The target was GrdX, a protein from Bacillota, and the sequence used may represent one domain of it. The binding site comprised a helical stretch and neighbouring loops. The binder was a 124-residue nanobody (VHH), numbered sequentially along its chain rather than by an antibody scheme.

Target sequence: MIITNNPAVTAAYEQMKNVRYVEGSYRDVLVEVRNLVHIGHELVTHPLMGSLKPNETPYRSVVVSDEPVQGCHTEAILIIEESIAVFDRFARTARPDRGAHASEIAKRDFREIDLSLLKSALDA

Starting nanobody: QVQLQQSGGGLVQAGGSLRLSCAASGRTYIIFIMGWFRQAPGKEREFVGGIGWPSGRITYADSVRGRFTISRDDAKATVYLQMNSLKPEDTAVYYCATMAFDEDLLVLLPEYIWGQGTQVTVSS

Backbone model:
């Protein structure tokens, strides 16, 4: 299941994969992933995969298991909670022309970058 | 490259205690998580517990909660696993592992870097 706020990902995958579109911010994607992990979904991709500075892009796509899994999820909970903490730390130093305030040209490029990272992760 | 050096371990009677150490050395990375895993003979490696480096959040597997304690010493770049009330079923090779972003600022697939492993044997 693909959790994304990137409409380019929805357009590319909605016919082939389970896609959950999040109408919101990068952080809203991470919160939706956290909610799914807390009810038993496993992380398939790292929430911050391919991003060293999460405050540069407004877009994020994360893959989780299609179904909840029985068992202990304490590792996945640690990963997603620390991903949100890292995001919030970088958000305090965000430049005013970055992230959600990026130009429309930059936003288009970030949509393509996020889609490319997702494709690479799904092909691995 | 980050390297993890483990110390501690050995043979102990049931009800006894051991303290494991995991010291990180090498190049500077953005450390994300330091975790403890264990693998008993013929079993899959399992998560024991971990600490989120940015937040200090600590999580434990249910099987060790209340008996094991994780702590860190930031000045020594070291994580500890204090194991109390040890049982024969705690017998395993214990691994520390870190998830960290590369200092070259490219994070495609953040993977664990593993310590060498430490045998813990709990006799009845």
């Amino acid at each position: 299941m693909i959790i994304t706020n990137n409409p380019a990902v929805t357009a590319a995958y909605e016919q082939m994969k389970n896609v959950r579109y999040v109408e919101g911010s990068y952080r809203d994607v991470l919160v939706e992933v956290r909610n799914l992990v807390h009810i038993g979904h496993e992380l398939v991709t790292h929430p911050l995969m391919g991003s060293l500075k999460p405050n540069e892009t407004p877009y994020r796509s994360v893959v989780v298991s299609d179904e909840p899994v029985q068992g202990c999820h304490t590792e996945a909970i640690l990963i997603i909670e620390e991903s949100i903490a890292v995001f919030d730390r970088f958000a305090r130093t965000a430049r005013p022309d970055r992230g959600a305030h990026a130009s429309e040209i930059a936003k288009r490029d970030f949509r393509e970058i996020d889609l490319s990272l997702l494709k690479s992760a799904l092909d691995a | 490259q980050v390297q993890l050096q483990q110390s501690g371990g050995g043979l102990v009677q049931a009800g006894g205690s051991l303290r494991l150490s995991c010291a990180a050395s090498g190049r500077t990375y953005i450390i994300f998580i330091m975790g403890w895993f264990r693998q008993a003979p013929g079993k899959e490696r399992e998560f024991v517990g971990g600490i989120g480096w940015p937040s200090g959040r600590i999580t434990y597997a249910d099987s060790v909660r209340g008996r094991f304690t994780i702590s860190r010493d930031d000045a020594k770049a070291t994580v500890y696993l204090q194991m109390n009330s040890l049982k024969p079923e705690d017998t395993a090779v214990y691994y520390c592992a870190t998830m960290a972003f590369d200092e070259d600022l490219l994070v495609l697939l953040p993977e664990y870097i593993w310590g060498q492993g430490t045998q813990v044997t709990v006799s009845s």

On the target, the helical part of the site ran from T74 to R89, and the loops supplied H46, L48, G50, S51, L52 and C72. Every structure and binding outcome described here was computed, not measured. Each trial was compared with the template, the best design up to that point, and all changes were made in the nanobody.

## Trial 1

F32->P in CDR1 made predicted binding much weaker. The phenylalanine had rested against target H46, I79, E82, S83 and V86, bridging loop and helix, and the variant could not be docked reliably. Proline removes the aromatic ring and constrains the backbone, and either effect could have been responsible.

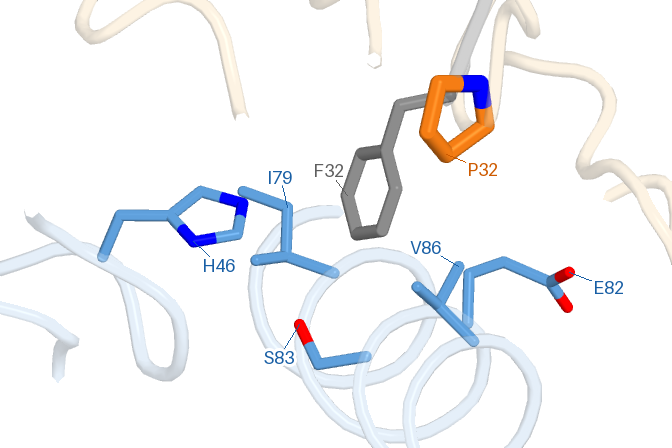
F32->P beside target H46, I79, E82, S83 and V86, with the old side chain gray, the new one orange and target residues blue. These views use one predicted model apiece and draw its polar contacts as dashes; the description keeps to bonds found in a majority of the models.

## Trial 2

With I33->Y in CDR1 and V107->A in CDR3, the nanobody was much less likely to bind, by the model. I33 had lain against target L78, I79 and E82, and V107 against target L52. No dependable complex emerged. Tyrosine may have crowded the helix, but the two changes were not separated.

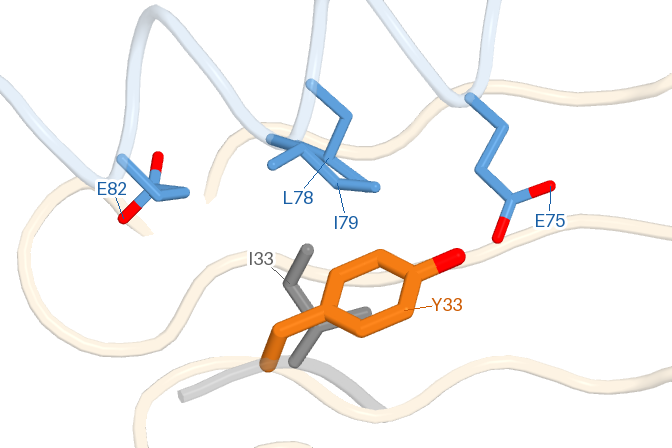
I33->Y near target E75, L78, I79 and E82.

## Trial 3

L108->V in CDR3 left predicted binding about the same. Leucine had grazed target M49, and valine grazed target G50, suggesting a peripheral position. Binder E103 gained a backbone hydrogen bond to target K53 and a salt bridge with target R89, without evident benefit. The template was kept.

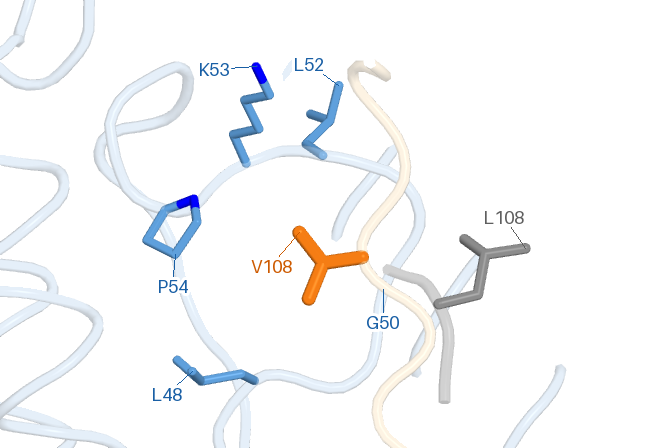
L108->V near target L48, G50, L52 and K53, with the old binder overlaid on the new pose.

## Trial 4

Combining I33->G with L108->D gave much weaker predicted binding. No reliable arrangement of the chains was found. Glycine removed the side chain that had met target L78, I79 and E82, while aspartate added charge at a marginal contact. Losing the isoleucine was a plausible cause, though it was not tested alone.

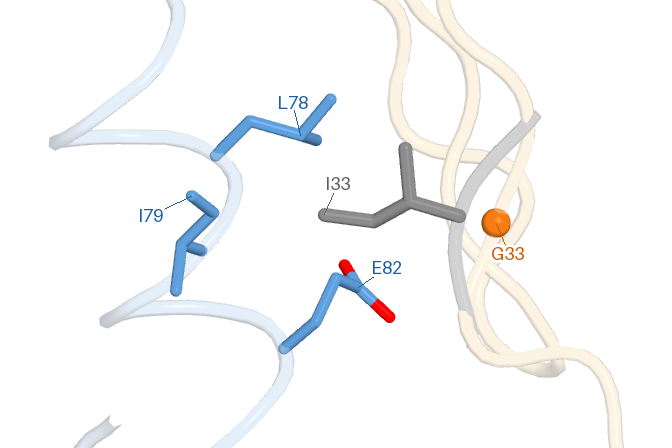
I33->G near target L78, I79 and E82, with the variant overlaid on the earlier design's pose.

## Trial 5

T59->Y in CDR2 made the nanobody more likely to bind, by the model. Threonine had contacted target L78, whereas tyrosine reached both I77 and L78, and binder F47 also came against L78. Better coverage of this hydrophobic patch apparently outweighed contacts lost by binder R57 with target L78 and E81, and by binder I33 with target I79. This design became the template.

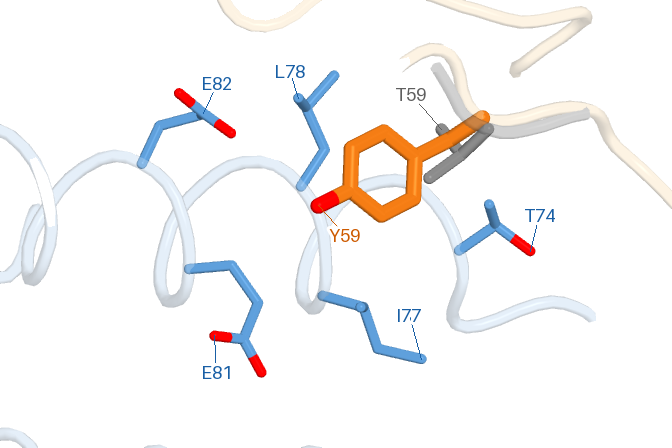
T59->Y among target T74, I77, L78, E81 and E82.

## Trial 6

After P54->A in CDR2, predicted binding was stronger. Proline had leaned on target V86, while alanine formed backbone hydrogen bonds to target E82 and R89. Unlike proline, alanine has a backbone NH to donate, which probably suited the E82 carboxylate. Binder W53 also gained a backbone hydrogen bond to E82, and target E81 gained a salt bridge with binder R57 and contact with Y59. The change was carried forward.

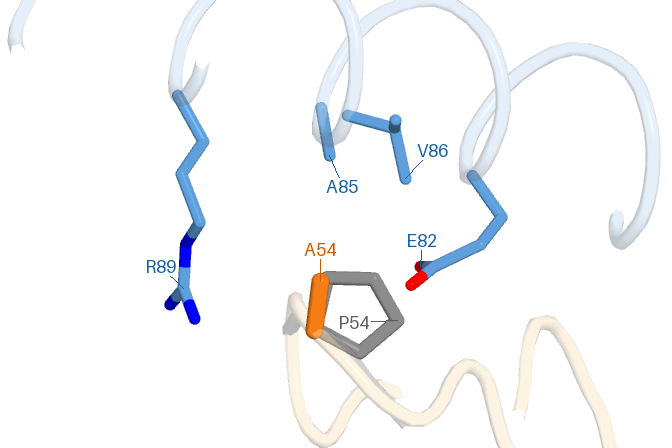
P54->A near target E82, A85, V86 and R89.

## Trial 7

I30->E in CDR1 together with M99->Q in CDR3 strengthened predicted binding. I30 had touched target L52, but glutamate made no lasting contact. M99 had rested against target H46 and I79, whereas the glutamine amide hydrogen-bonded to H46. Binder I33 regained target I79, and binder P110 met H46. The new hydrogen bond may have helped, but neither change was isolated. Both entered the template.

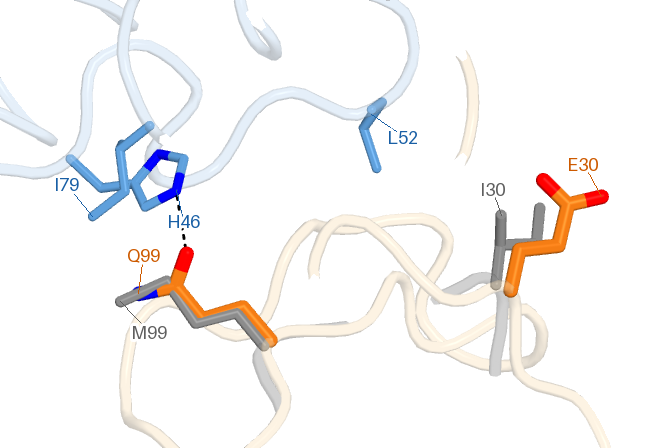
M99->Q and I30->E with target H46, L52 and I79.

## Trial 8

L108->N made no appreciable difference to predicted binding. In this template leucine lay against target H46 and L48, and asparagine did not engage the target consistently. Binder I33 and F101 also lost contact with the helix. Compensation may have come from binder L109 reaching H46 and from V107 exchanging its packing against target G50 for a backbone hydrogen bond. Leucine was retained.

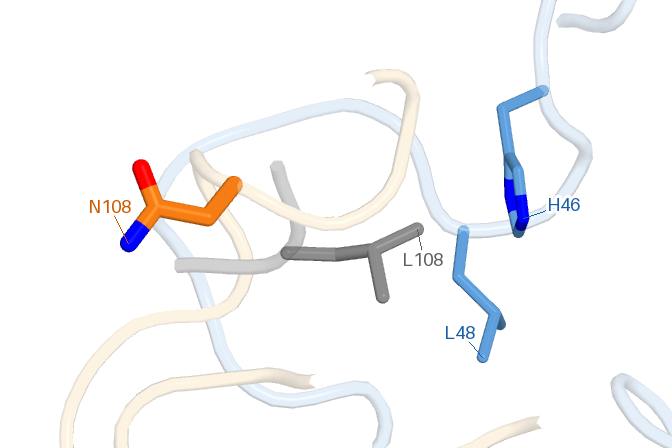
L108->N near target H46 and L48.

## Trial 9

With V107->R, the nanobody was about as likely to bind as the template, by the model. Both side chains lay against target G50, and the added charge found no salt-bridge partner on the target. The change was not adopted.

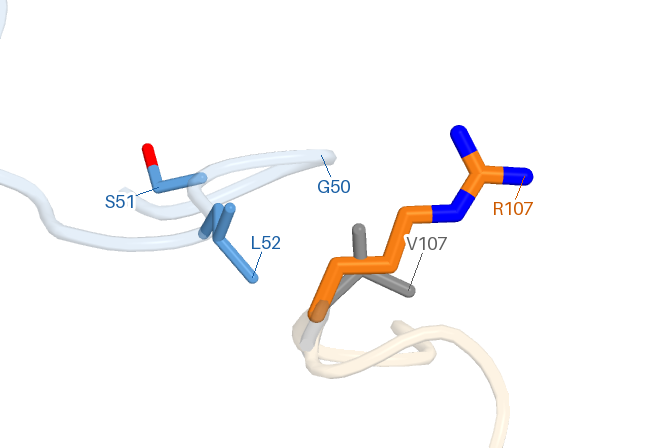
V107->R beside target G50, S51 and L52.

## Trial 10

S55->N in CDR2 left predicted binding essentially level. Asparagine preserved the backbone and side-chain hydrogen bonds to target E82, suggesting that either small polar residue could serve. An added contact with target A85 brought no clear advantage, and serine stayed.

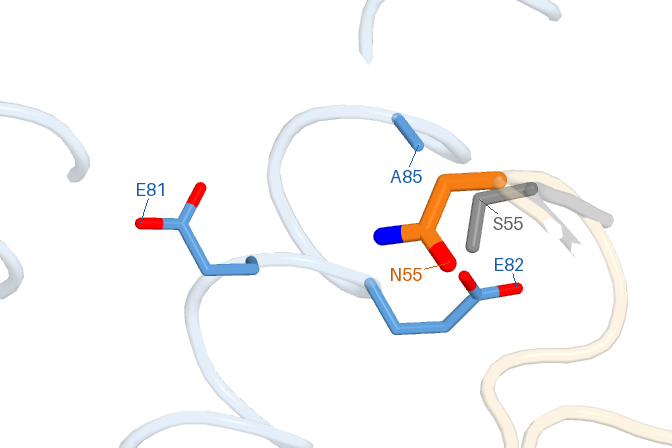
S55->N near target E81, E82 and A85.

## Trial 11

For V107->Q, predicted binding was about unchanged. Glutamine contacted target G50 as valine and arginine had, so this contact appeared to depend little on side-chain chemistry. The template was kept.

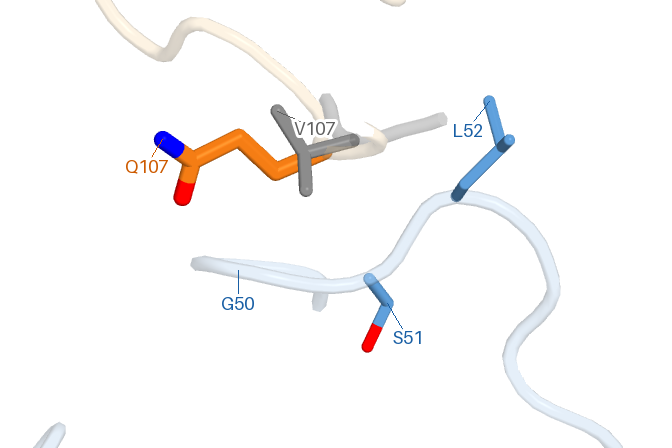
V107->Q beside target G50, S51 and L52.

## Trial 12

Y59->K yielded predicted binding similar to the template's. Tyrosine had covered target I77, L78 and E81. Lysine lay along T74 and L78 and formed a salt bridge with E81, while binder F47 lost contact with L78. The charge pair may have offset the reduced hydrophobic coverage. Tyrosine was retained.

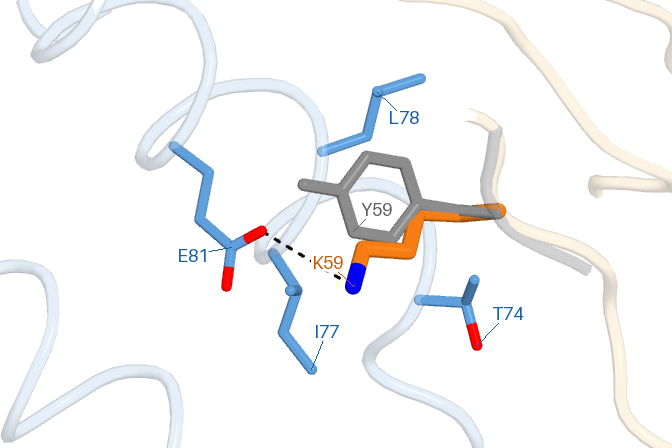
Y59->K among target T74, I77, L78 and E81.

## Trial 13

G52->P in CDR2 with F101->L in CDR3 weakened predicted binding. Proline pressed against target L78 and E82, which glycine had only brushed. Leucine gave up the phenylalanine's contact with target V86 and merely grazed R89. Binder I33 and F47 lost contact with target I79 and L78, respectively. Proline may have disturbed the fit along the helix, though the smaller side chain at 101 could also have been responsible.

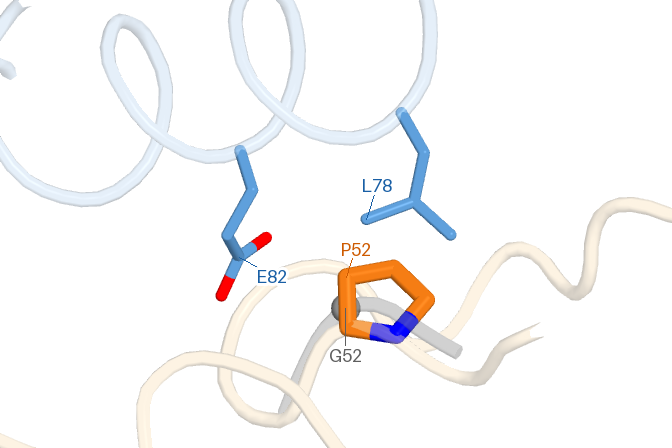
G52->P beside target L78 and E82.

## Trial 14

The pair G52->N and S55->T left the nanobody much less likely to bind, by the model. Glycine had sat close to target L78 and E82, and serine had hydrogen-bonded to E82. The variant yielded no trustworthy complex. A side chain at 52 or branching at 55 may have disrupted the way CDR2 met E82.

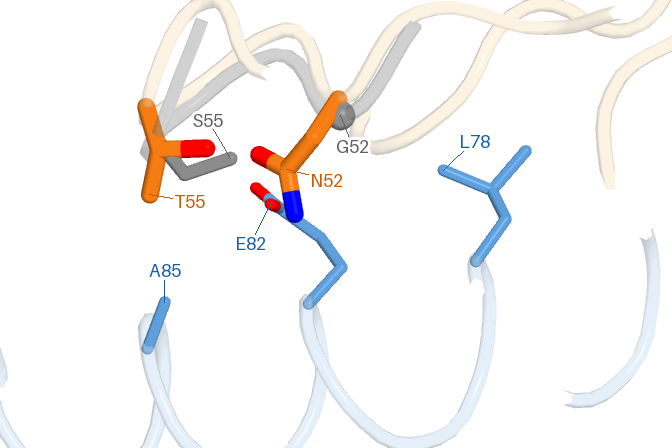
G52->N and S55->T near target L78, E82 and A85, with the variant overlaid on the earlier design's pose.

## Trial 15

Predicted binding was weaker with F32->S and V107->G. Phenylalanine had spanned target H46, L48, I79, E82, S83 and V86, but serine only skimmed E82 and V86. Glycine made no stable contact. Binder A54 reached target A85, but Q99 lost its hydrogen bond to target H46 and I33 its contact with target I79. Given the earlier tolerance at 107, the missing ring was the likelier cause.

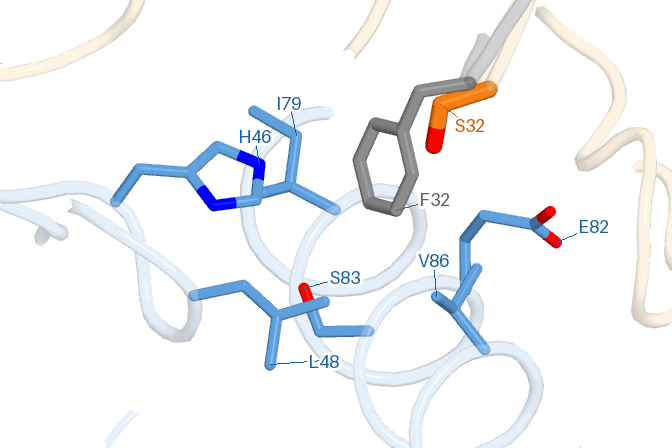
F32->S with target H46, L48, I79, E82, S83 and V86.

## Trial 16

F32->L plus L106->P in CDR3 made the nanobody less likely to bind, by the model. Leucine at 32 reached only target E82 and V86, while position 106 stayed in slight contact with the target loop around S51 and L52. Binder I33 and L108 lost target I79 and H46, respectively. New contacts from binder F101 to target F90, and from E103 to target K53 and R89, did not compensate. Leucine was probably too small to bridge loop and helix, although it was not tested alone.

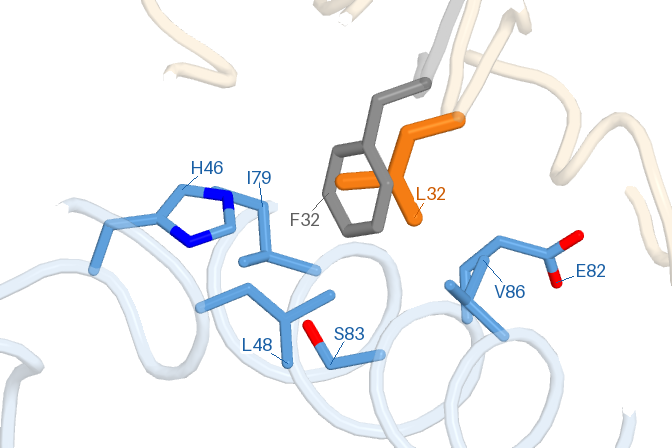
F32->L with target H46, L48, I79, E82, S83 and V86.

## Trial 17

W53->H in CDR2 with Q99->N gave weaker predicted binding. Histidine kept the backbone hydrogen bond to target E82. Asparagine, a methylene shorter than glutamine, lost the hydrogen bond to target H46 and scarcely reached it, and binder I33 lost target I79. Insufficient reach at 99 was a reasonable explanation, but a contribution from W53->H could not be excluded.

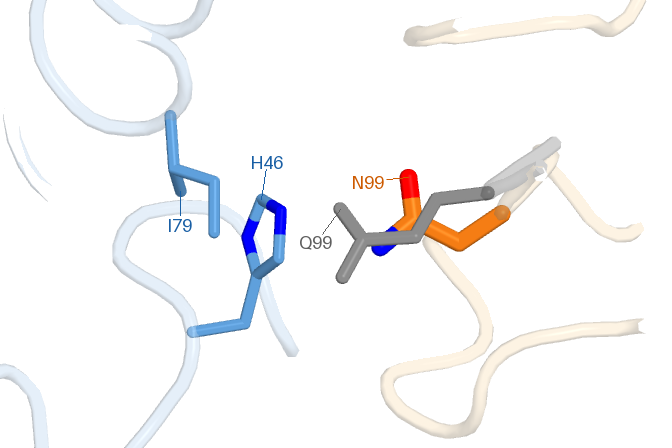
Q99->N near target H46 and I79.

## The final design

The best design was that of trial 7, carrying I30->E, P54->A, T59->Y and M99->Q. Its predicted binding was much stronger than that of the starting nanobody, and its interface was modelled with confidence.

Final nanobody: QVQLQQSGGGLVQAGGSLRLSCAASGRTYEIFIMGWFRQAPGKEREFVGGIGWASGRIYYADSVRGRFTISRDDAKATVYLQMNSLKPEDTAVYYCATQAFDEDLLVLLPEYIWGQGTQVTVSS

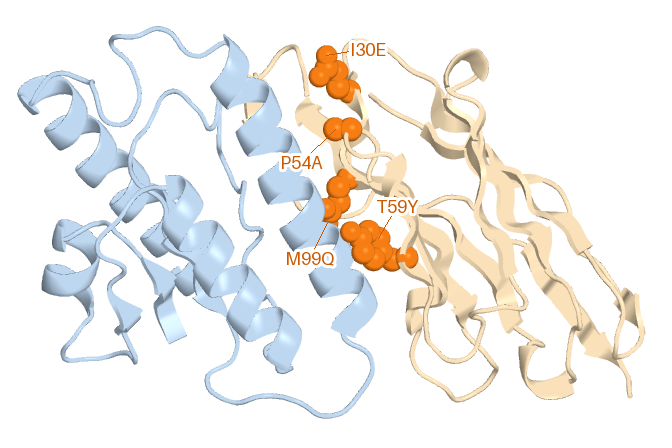
The final complex, with the target pale blue, the binder pale orange and side chains differing from the start as orange spheres.

## What the predictions favored

The predictions favored hydrophobic coverage of the target helix, with binder F32 bridging it to the H46 loop and I33 against L78 and I79. At binder 59, tyrosine and lysine both served, apparently as long side chains able to cover target L78 and reach E81. Framework F37 and F47, with Y112 in CDR3, met target E75, but these positions were not varied.

Polar contacts centred on target E82 and H46. E82 was matched by the backbone of binder 53 to 55, with alanine preferred to proline at 54 and serine or asparagine at 55. Glutamine at binder 99 was long enough to hydrogen-bond to H46. Binder 107 and 108 tolerated varied side chains, without gain.

The changes to avoid were replacing F32 or I33, adding a side chain at G52 and shortening Q99, although all except F32->P were tested only alongside another change. Extra contacts did not by themselves ensure stronger predicted binding.